# Shaping a nanobody against the DsbD N-terminal domain

How does a binder grip a surface where greasy side chains lie among acidic loops? Nonpolar groups favor burial, while carboxylates and backbone amides are costly to strip of water unless they find new partners. This is the problem posed by the thiol:disulfide interchange protein DsbD N-terminal domain-containing protein from Guyparkeria sp. SB14A.

Target sequence: MAEAAETTGGPGETRDHVAVEARAVEGGAAIIVRLAIDEGFHINANPASEDFLVPTRVTALDGEIGPIDYPEGRPFRAEFARSAIDVYEGVIELRVPVTGGMPTRLLLDLQACDDEVCLAPDEVEVAVDQGGE

Starting nanobody: EVQLVESGGGLVQPGGSLRLSCVGSGRTGVILAMGWYRQAPGQEPEFLARITVLGITDYADSVKGRFTISRDLAKSTVYLQMDYLKPEDTAVYYCNAIPGPNLPEAWGQGTQVTVSS

The predicted pose of the binder on its target:
Amino acid sequence: MAEAAETTGGPGETRDHVAVEARAVEGGAAIIVRLAIDEGFHINANPASEDFLVPTRVTALDGEIGPIDYPEGRPFRAEFARSAIDVYEGVIELRVPVTGGMPTRLLLDLQACDDEVCLAPDEVEVAVDQGGE
Amino acid sequence: EVQLVESGGGLVQPGGSLRLSCVGSGRTGVILAMGWYRQAPGQEPEFLARITVLGITDYADSVKGRFTISRDLAKSTVYLQMDYLKPEDTAVYYCNAIPGPNLPEAWGQGTQVTVSS
Repeated sequence: MAEAAETTGGPGETRDHVAVEARAVEGGAAIIVRLAIDEGFHINANPASEDFLVPTRVTALDGEIGPIDYPEGRPFRAEFARSAIDVYEGVIELRVPVTGGMPTRLLLDLQACDDEVCLAPDEVEVAVDQGGE
Repeated sequence: EVQLVESGGGLVQPGGSLRLSCVGSGRTGVILAMGWYRQAPGQEPEFLARITVLGITDYADSVKGRFTISRDLAKSTVYLQMDYLKPEDTAVYYCNAIPGPNLPEAWGQGTQVTVSS
């Protein structure tokens, strides 16, 4: 009989705390990426406030996208920093310009932290829903 | 809370090599960065090297090309390979970690490195 204490424990993964949706809008000129971050967690803004923080970033796995104007983060006071770091909490939306072929899939780099613990960085692939706007 | 334990220090002749290890324990999340500092008697602590959770490294100019930081994520361990050691490298070497938002930087107790003939 063995105690497998590490097989089910732990705080989960970054992707468990950030819901991601992507949909085409503006007749295919842009994609809206919606991030819903669990209560009590944050992810880093882009640009990140420190070189050891993983910024929230969107890249296209296919097609062509243009530069993203990432929203301004809100200040979060962390023990390791002299000044606040910029984070995203709650629900945010990113507008991703489409400059060539419409992507079918996007890749998000994310790292979720709560007030005490950072989870491993994650790369989350999301399909672009083309059924709407 | 993160606890750090250094090992691998000792006496070595000039031109020799040492490999320091630092084992972190006492956490359920990931450590954002781990690194090494040193302090010689009567001097301020000196940053040497840091490696982030993504494996990005940064080195002080004084040790670039001679020191190499690396890690083993499965063991929560960071290493400092020190080559071409000089008497000026004599110091107590400290491991450091940035564990997360609400915890201060963690420090080990230090390991002595002495470079002399």

Numbering runs sequentially along each chain, without an antibody scheme. Every structure here, and every gain, loss or tie in binding, is a computational estimate rather than a measurement.

At the start, the binder's CDR1 meets the target's C118 to A120 through V30, and its F52, F80 and C118 through L32. In CDR2, R50 forms a salt bridge with target D51. CDR3 reaches both phenylalanines and the backbone of target E79 and D115. This design is the first running best.

## Round 1: L54P and P101N

The model predicts impaired binding for L54P with P101N. Before mutation, L54 in CDR2 packs against target V54 and P121, and P101 in CDR3 against target F76, C113 and C118. The variant has no reliable pose. Lost nonpolar packing is a plausible cause, but the two effects cannot be separated.

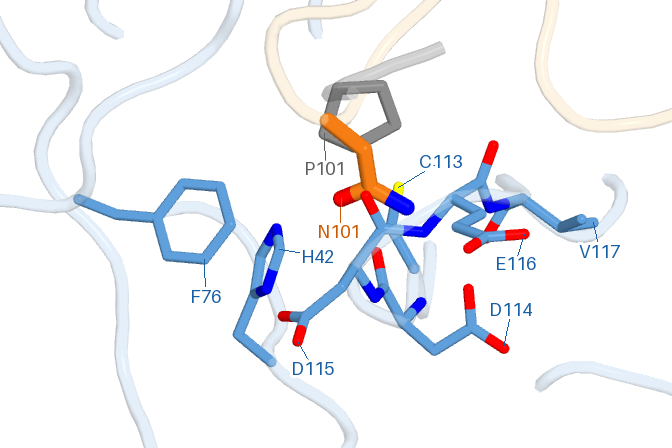
P101N overlaid on the earlier pose near target F76 and C113, with the old side chain gray, the new one orange and target residues blue. Here and below, any dashes link polar atoms that lie close in one sampled model; the text counts only contacts that most of the models share.

## Round 2: P101L

With P101L, the modelled association seems to hold. Leucine keeps proline's contacts and adds target A78, F80 and a backbone hydrogen bond to E116. However, binder L32 loses F80, and N102 loses its backbone-to-backbone bond with target D115 while gaining a bond to E79. The changes may cancel, and proline stays.

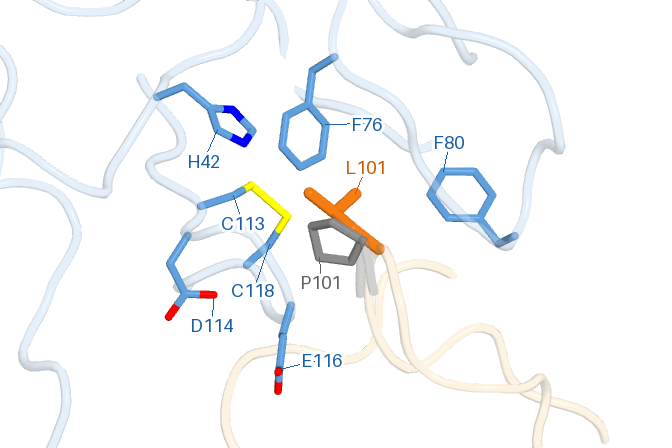
P101L among target F76, F80, C113 and C118.

## Round 3: G29N and L32V

In silico, affinity declines with G29N and L32V, both in CDR1. G29 only grazes target V117 and C118, whereas L32 bridges F52, F80 and C118. Valine may be too short for that span, though no dependable pose emerges and either mutation could be responsible.

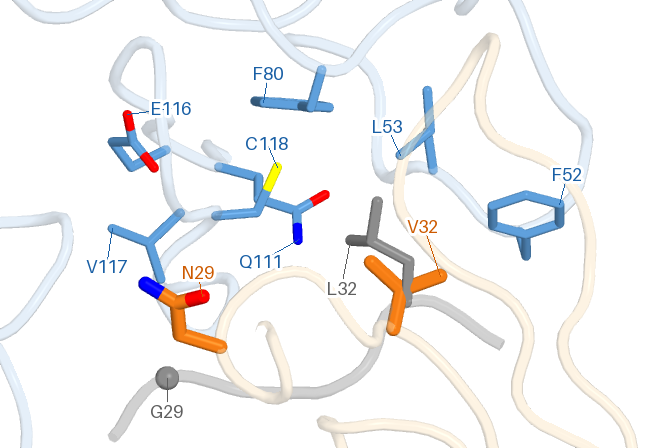
G29N and L32V near target F52, F80, V117 and C118.

## Round 4: A33K and N102K

With A33K and N102K in place, predicted binding falls. A33 in CDR1 originally rests on target F52, and N102 in CDR3 hydrogen-bonds to the backbone of target D115. The model cannot place the variant with confidence. Evidently, adding positive charge near an acidic surface is not enough.

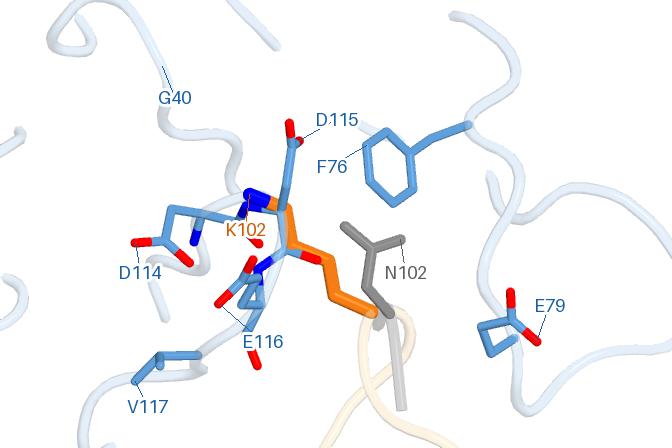
N102K overlaid on the earlier pose near target D114, D115 and E116.

## Round 5: G29H

The binder bearing G29H is expected to engage the target less tightly than the running best does, and its pose is uncertain. Glycine's faint contact with target V117 and C118 hardly explains this. Since both replacements tried here occur in weaker designs, the loop may need glycine's small size or backbone freedom.

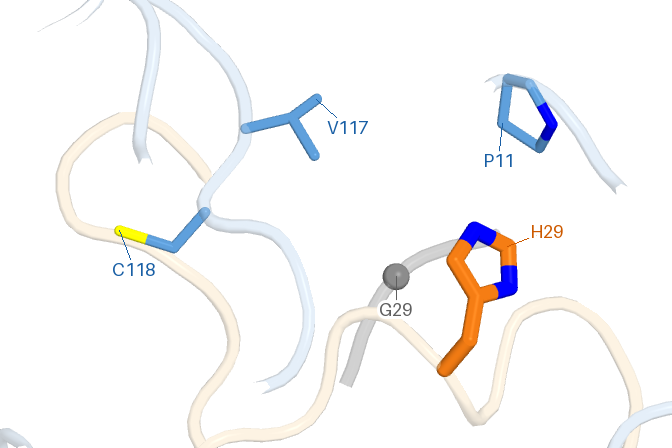
G29H beside target V117 and C118.

## Round 6: R27N and L103A

Model output for R27N with L103A shows improved binding. Position 27 in CDR1 has no stable target contact either way. In CDR3, L103 merely brushes target E79 and E116, but A103 makes a backbone hydrogen bond with target F80. Binder P101 gains V117, while N102 lets go of D115. The new bond may help, although neither mutation is tested alone. Both carry forward.

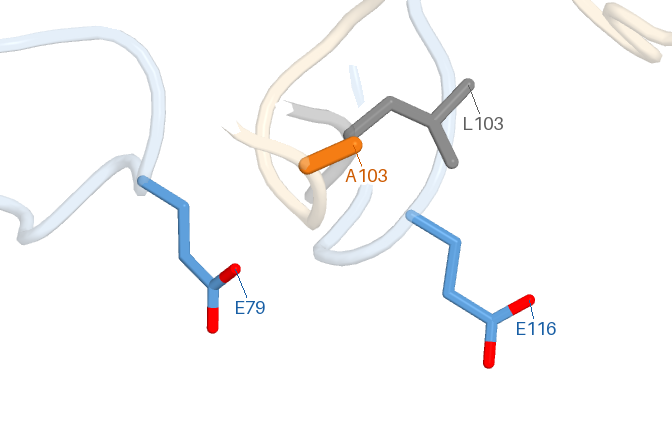
L103A near target E79 and E116.

## Round 7: N102G

With N102G, the computed association seems to improve greatly. Where asparagine leans on target E116, glycine forms backbone hydrogen bonds with both D115 and E116. Neighboring P101 trades contact with target E116 for A78 and C113. Glycine can adopt angles that strain other residues, which probably lets CDR3 pair with the acidic loop's main chain. This becomes the running best.

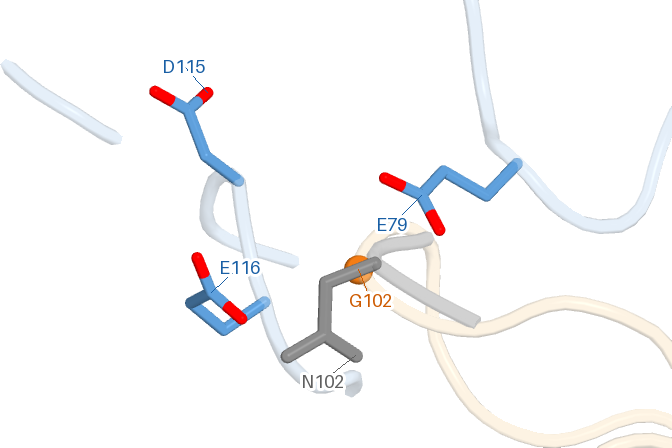
N102G beside target E79, D115 and E116.

## Round 8: L54F

In silico, the L54F variant's affinity declines sharply, and no convincing pose remains. Leucine fits against target V54 and P121. Phenylalanine is also hydrophobic, so its larger, rigid ring is the likely difficulty.

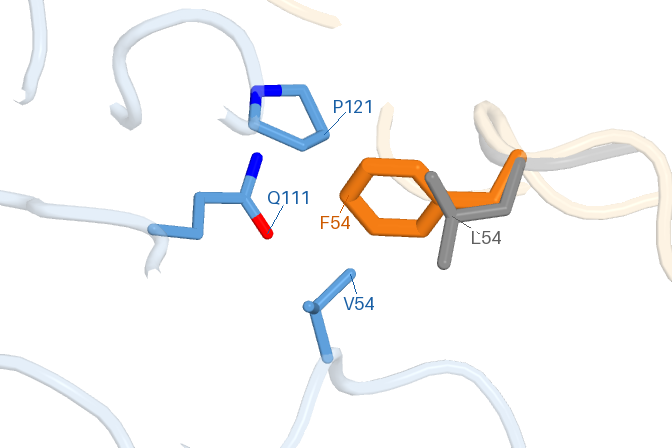
L54F overlaid on the earlier pose near target V54, Q111 and P121.

## Round 9: I98E and A103Y

With I98E and A103Y in place, modelled binding falls steeply. In the running best, I98 in CDR3 lies against target F52 and F80, and A103 bonds to the F80 backbone. Burying a carboxylate against aromatic rings should be costly, but with two mutations and no trustworthy pose, the cause stays open.

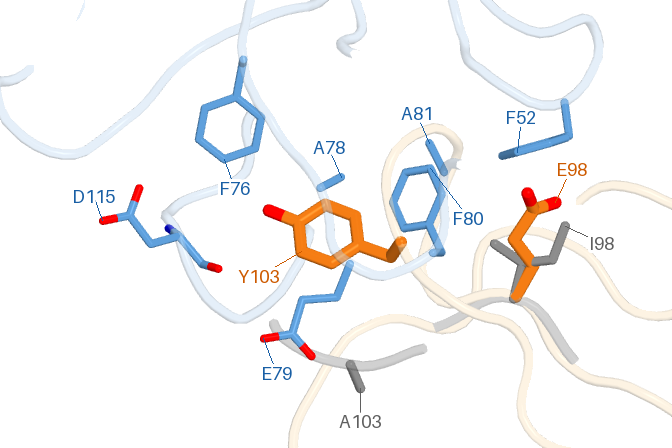
I98E and A103Y overlaid on the earlier pose near target F52, E79 and F80.

## Round 10: T52F and I98A

The binder bearing T52F and I98A is predicted to engage the target far less tightly than the running best does. Binder T52 in CDR2 and I98 both originally touch the target's F52. One mutation may crowd that ring while the other leaves a gap, but the pose is too uncertain to tell.

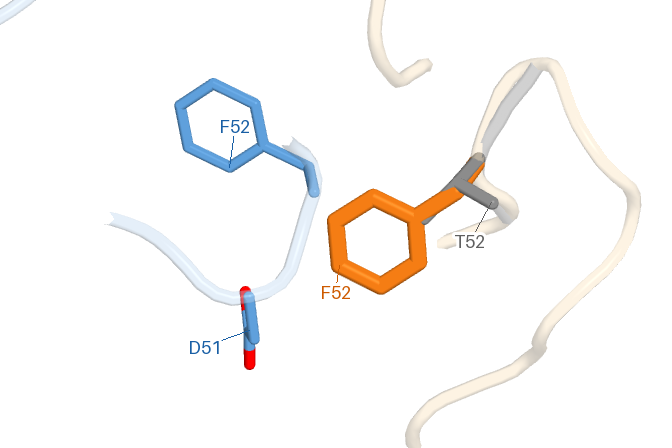
Binder mutation T52F overlaid on the earlier pose near target D51 and F52.

## Round 11: A103Y

For A103Y alone, the model reports severely impaired binding and no reliable pose. Alanine bonds to target F80 through its backbone, which tyrosine could also do, so the contacts offer no explanation. This mutation could account for the loss in round 9 without I98E.

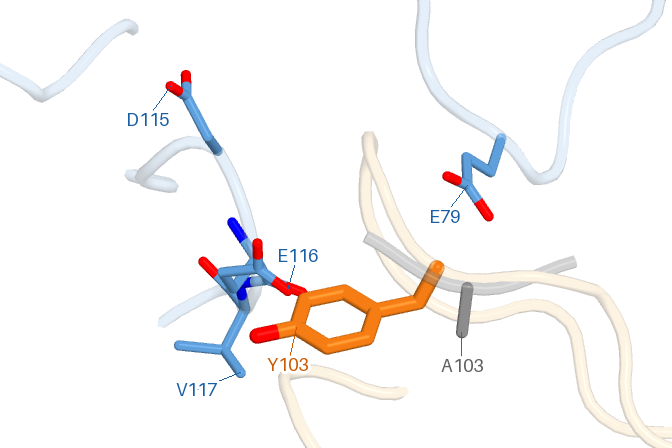
A103Y overlaid on the earlier pose near target E79, D115 and E116.

## Round 12: I31F and A103Y

With I31F and A103Y together, the predicted association seems to improve. Y103 keeps the backbone bond to target F80, and binder P101 gains F80 and E116. Position 31 in CDR1 makes no lasting target contact before or after, yet I31F is the only difference from round 11. It may act indirectly on loop shape. A mutation's effect can thus depend on its background, and both enter the running best.

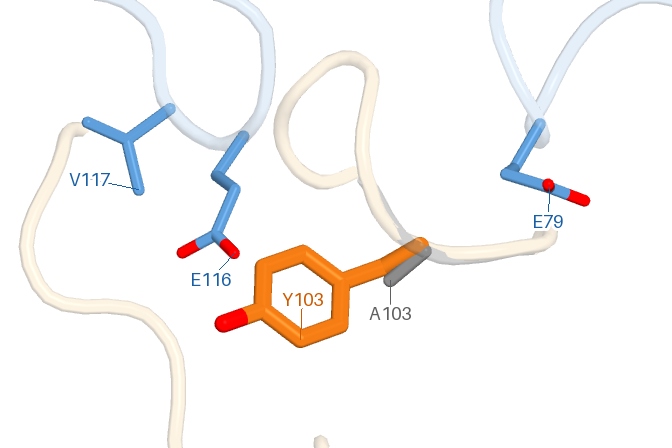
A103Y near target E79, E116 and V117.

## Round 13: I98Y and P101N

In silico, affinity drops far below the running best with I98Y and P101N. Y98 retains target F52 but loses F80. P101 nestles among target F76, A78, F80, C113 and D115 to C118. Asparagine keeps only F76 of these, forfeits the E79 backbone bond, and hydrogen-bonds to H42 and the D114 backbone. Binder G102 also loses its bond to D115. The new polar bonds apparently cannot repay the pair's combined losses.

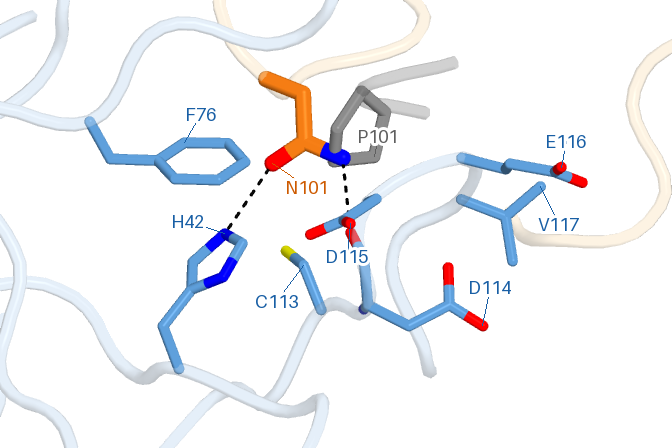
P101N near target H42, F76, C113 and D114.

## Round 14: G102A and P104I

With G102A and P104I in place, computed binding falls heavily. A102 lacks glycine's bonds to target D115 and E116. I104 packs against target F80, which proline only skims, but binder L32 and I98 both lose that ring. This fits a need for glycine at 102, although P104I may also reshape CDR3.

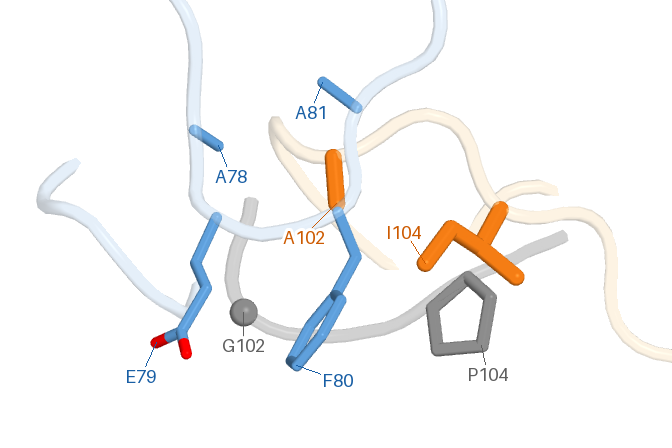
G102A and P104I near target A78, E79 and F80, with the old binder overlaid on the new pose.

## Round 15: L54T and Y103L

The binder bearing L54T and Y103L is expected to engage the target less tightly than the running best does. T54 keeps target P121 but loses V54, while L103 preserves the backbone bond to target F80. Threonine's shorter reach is the visible change, though losing tyrosine may also matter.

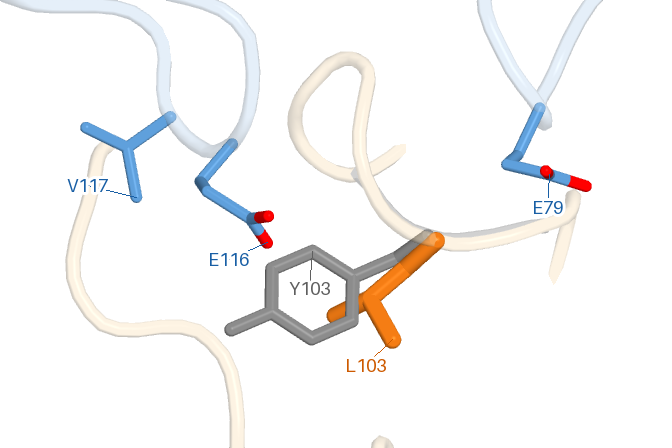
Y103L near target E79, E116 and V117.

## Round 16: G100Y and P101L

Model output for G100Y with P101L shows greatly impaired binding. The pose shifts. Y100, replacing a glycine that scarcely meets the target, takes over proline's contacts with target A78 and D115 to V117, and L101 moves to I85. Binder L32 and I98 both lose F80. Because P101L is tolerated in round 2, tyrosine's bulk is the likelier cause, although the background now differs.

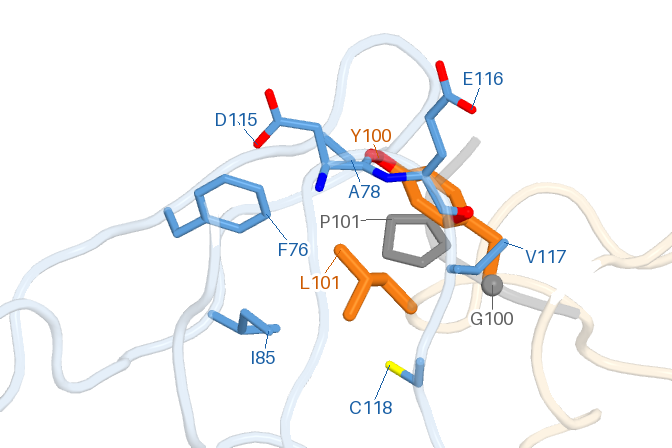
G100Y and P101L near target A78, I85 and D115 to V117, with the old binder overlaid on the new pose.

## What this target wants

The best design overall comes from round 12. It carries R27N, I31F, N102G and L103Y, has a confidently modelled interface, and is predicted to bind far better than the starting nanobody.

Final sequence: EVQLVESGGGLVQPGGSLRLSCVGSGNTGVFLAMGWYRQAPGQEPEFLARITVLGITDYADSVKGRFTISRDLAKSTVYLQMDYLKPEDTAVYYCNAIPGPGYPEAWGQGTQVTVSS

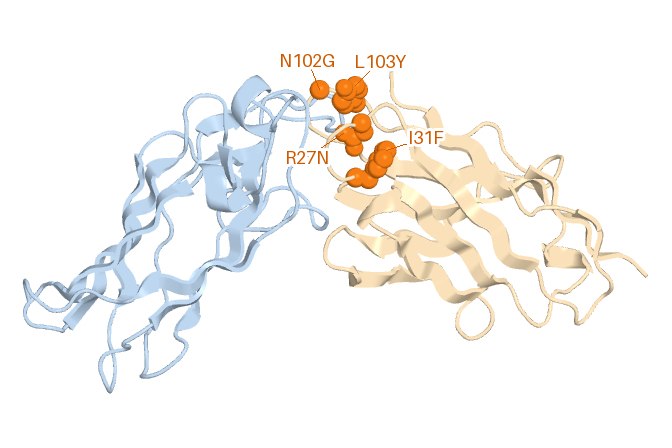
The final complex, with the target pale blue, the binder pale orange and the side chains that differ from the start as orange spheres.

The predictions favor aliphatic side chains of fitting size: binder L32 and I98 against target F52 and F80, L54 against target V54 and P121, and V30 along target C118 to A120. Position 101 suits a nonpolar residue, with proline retained and leucine comparable in the starting background. Binder R50 supplies the salt bridge to target D51.

The acidic loops are met chiefly through backbone hydrogen bonds, from binder P101 to E79, G102 to D115 and E116, and Y103 to F80. Glycine at 102 gives the clearest single predicted gain, while tyrosine at 103 is favored only alongside F31.

The predictions argue against replacing G29 or putting an aromatic ring at 54. Less certainly, since these mutations come in pairs, they discourage bulk at 100, polar or charged groups at 98 and 101, and shorter side chains at 32, 54 and 98.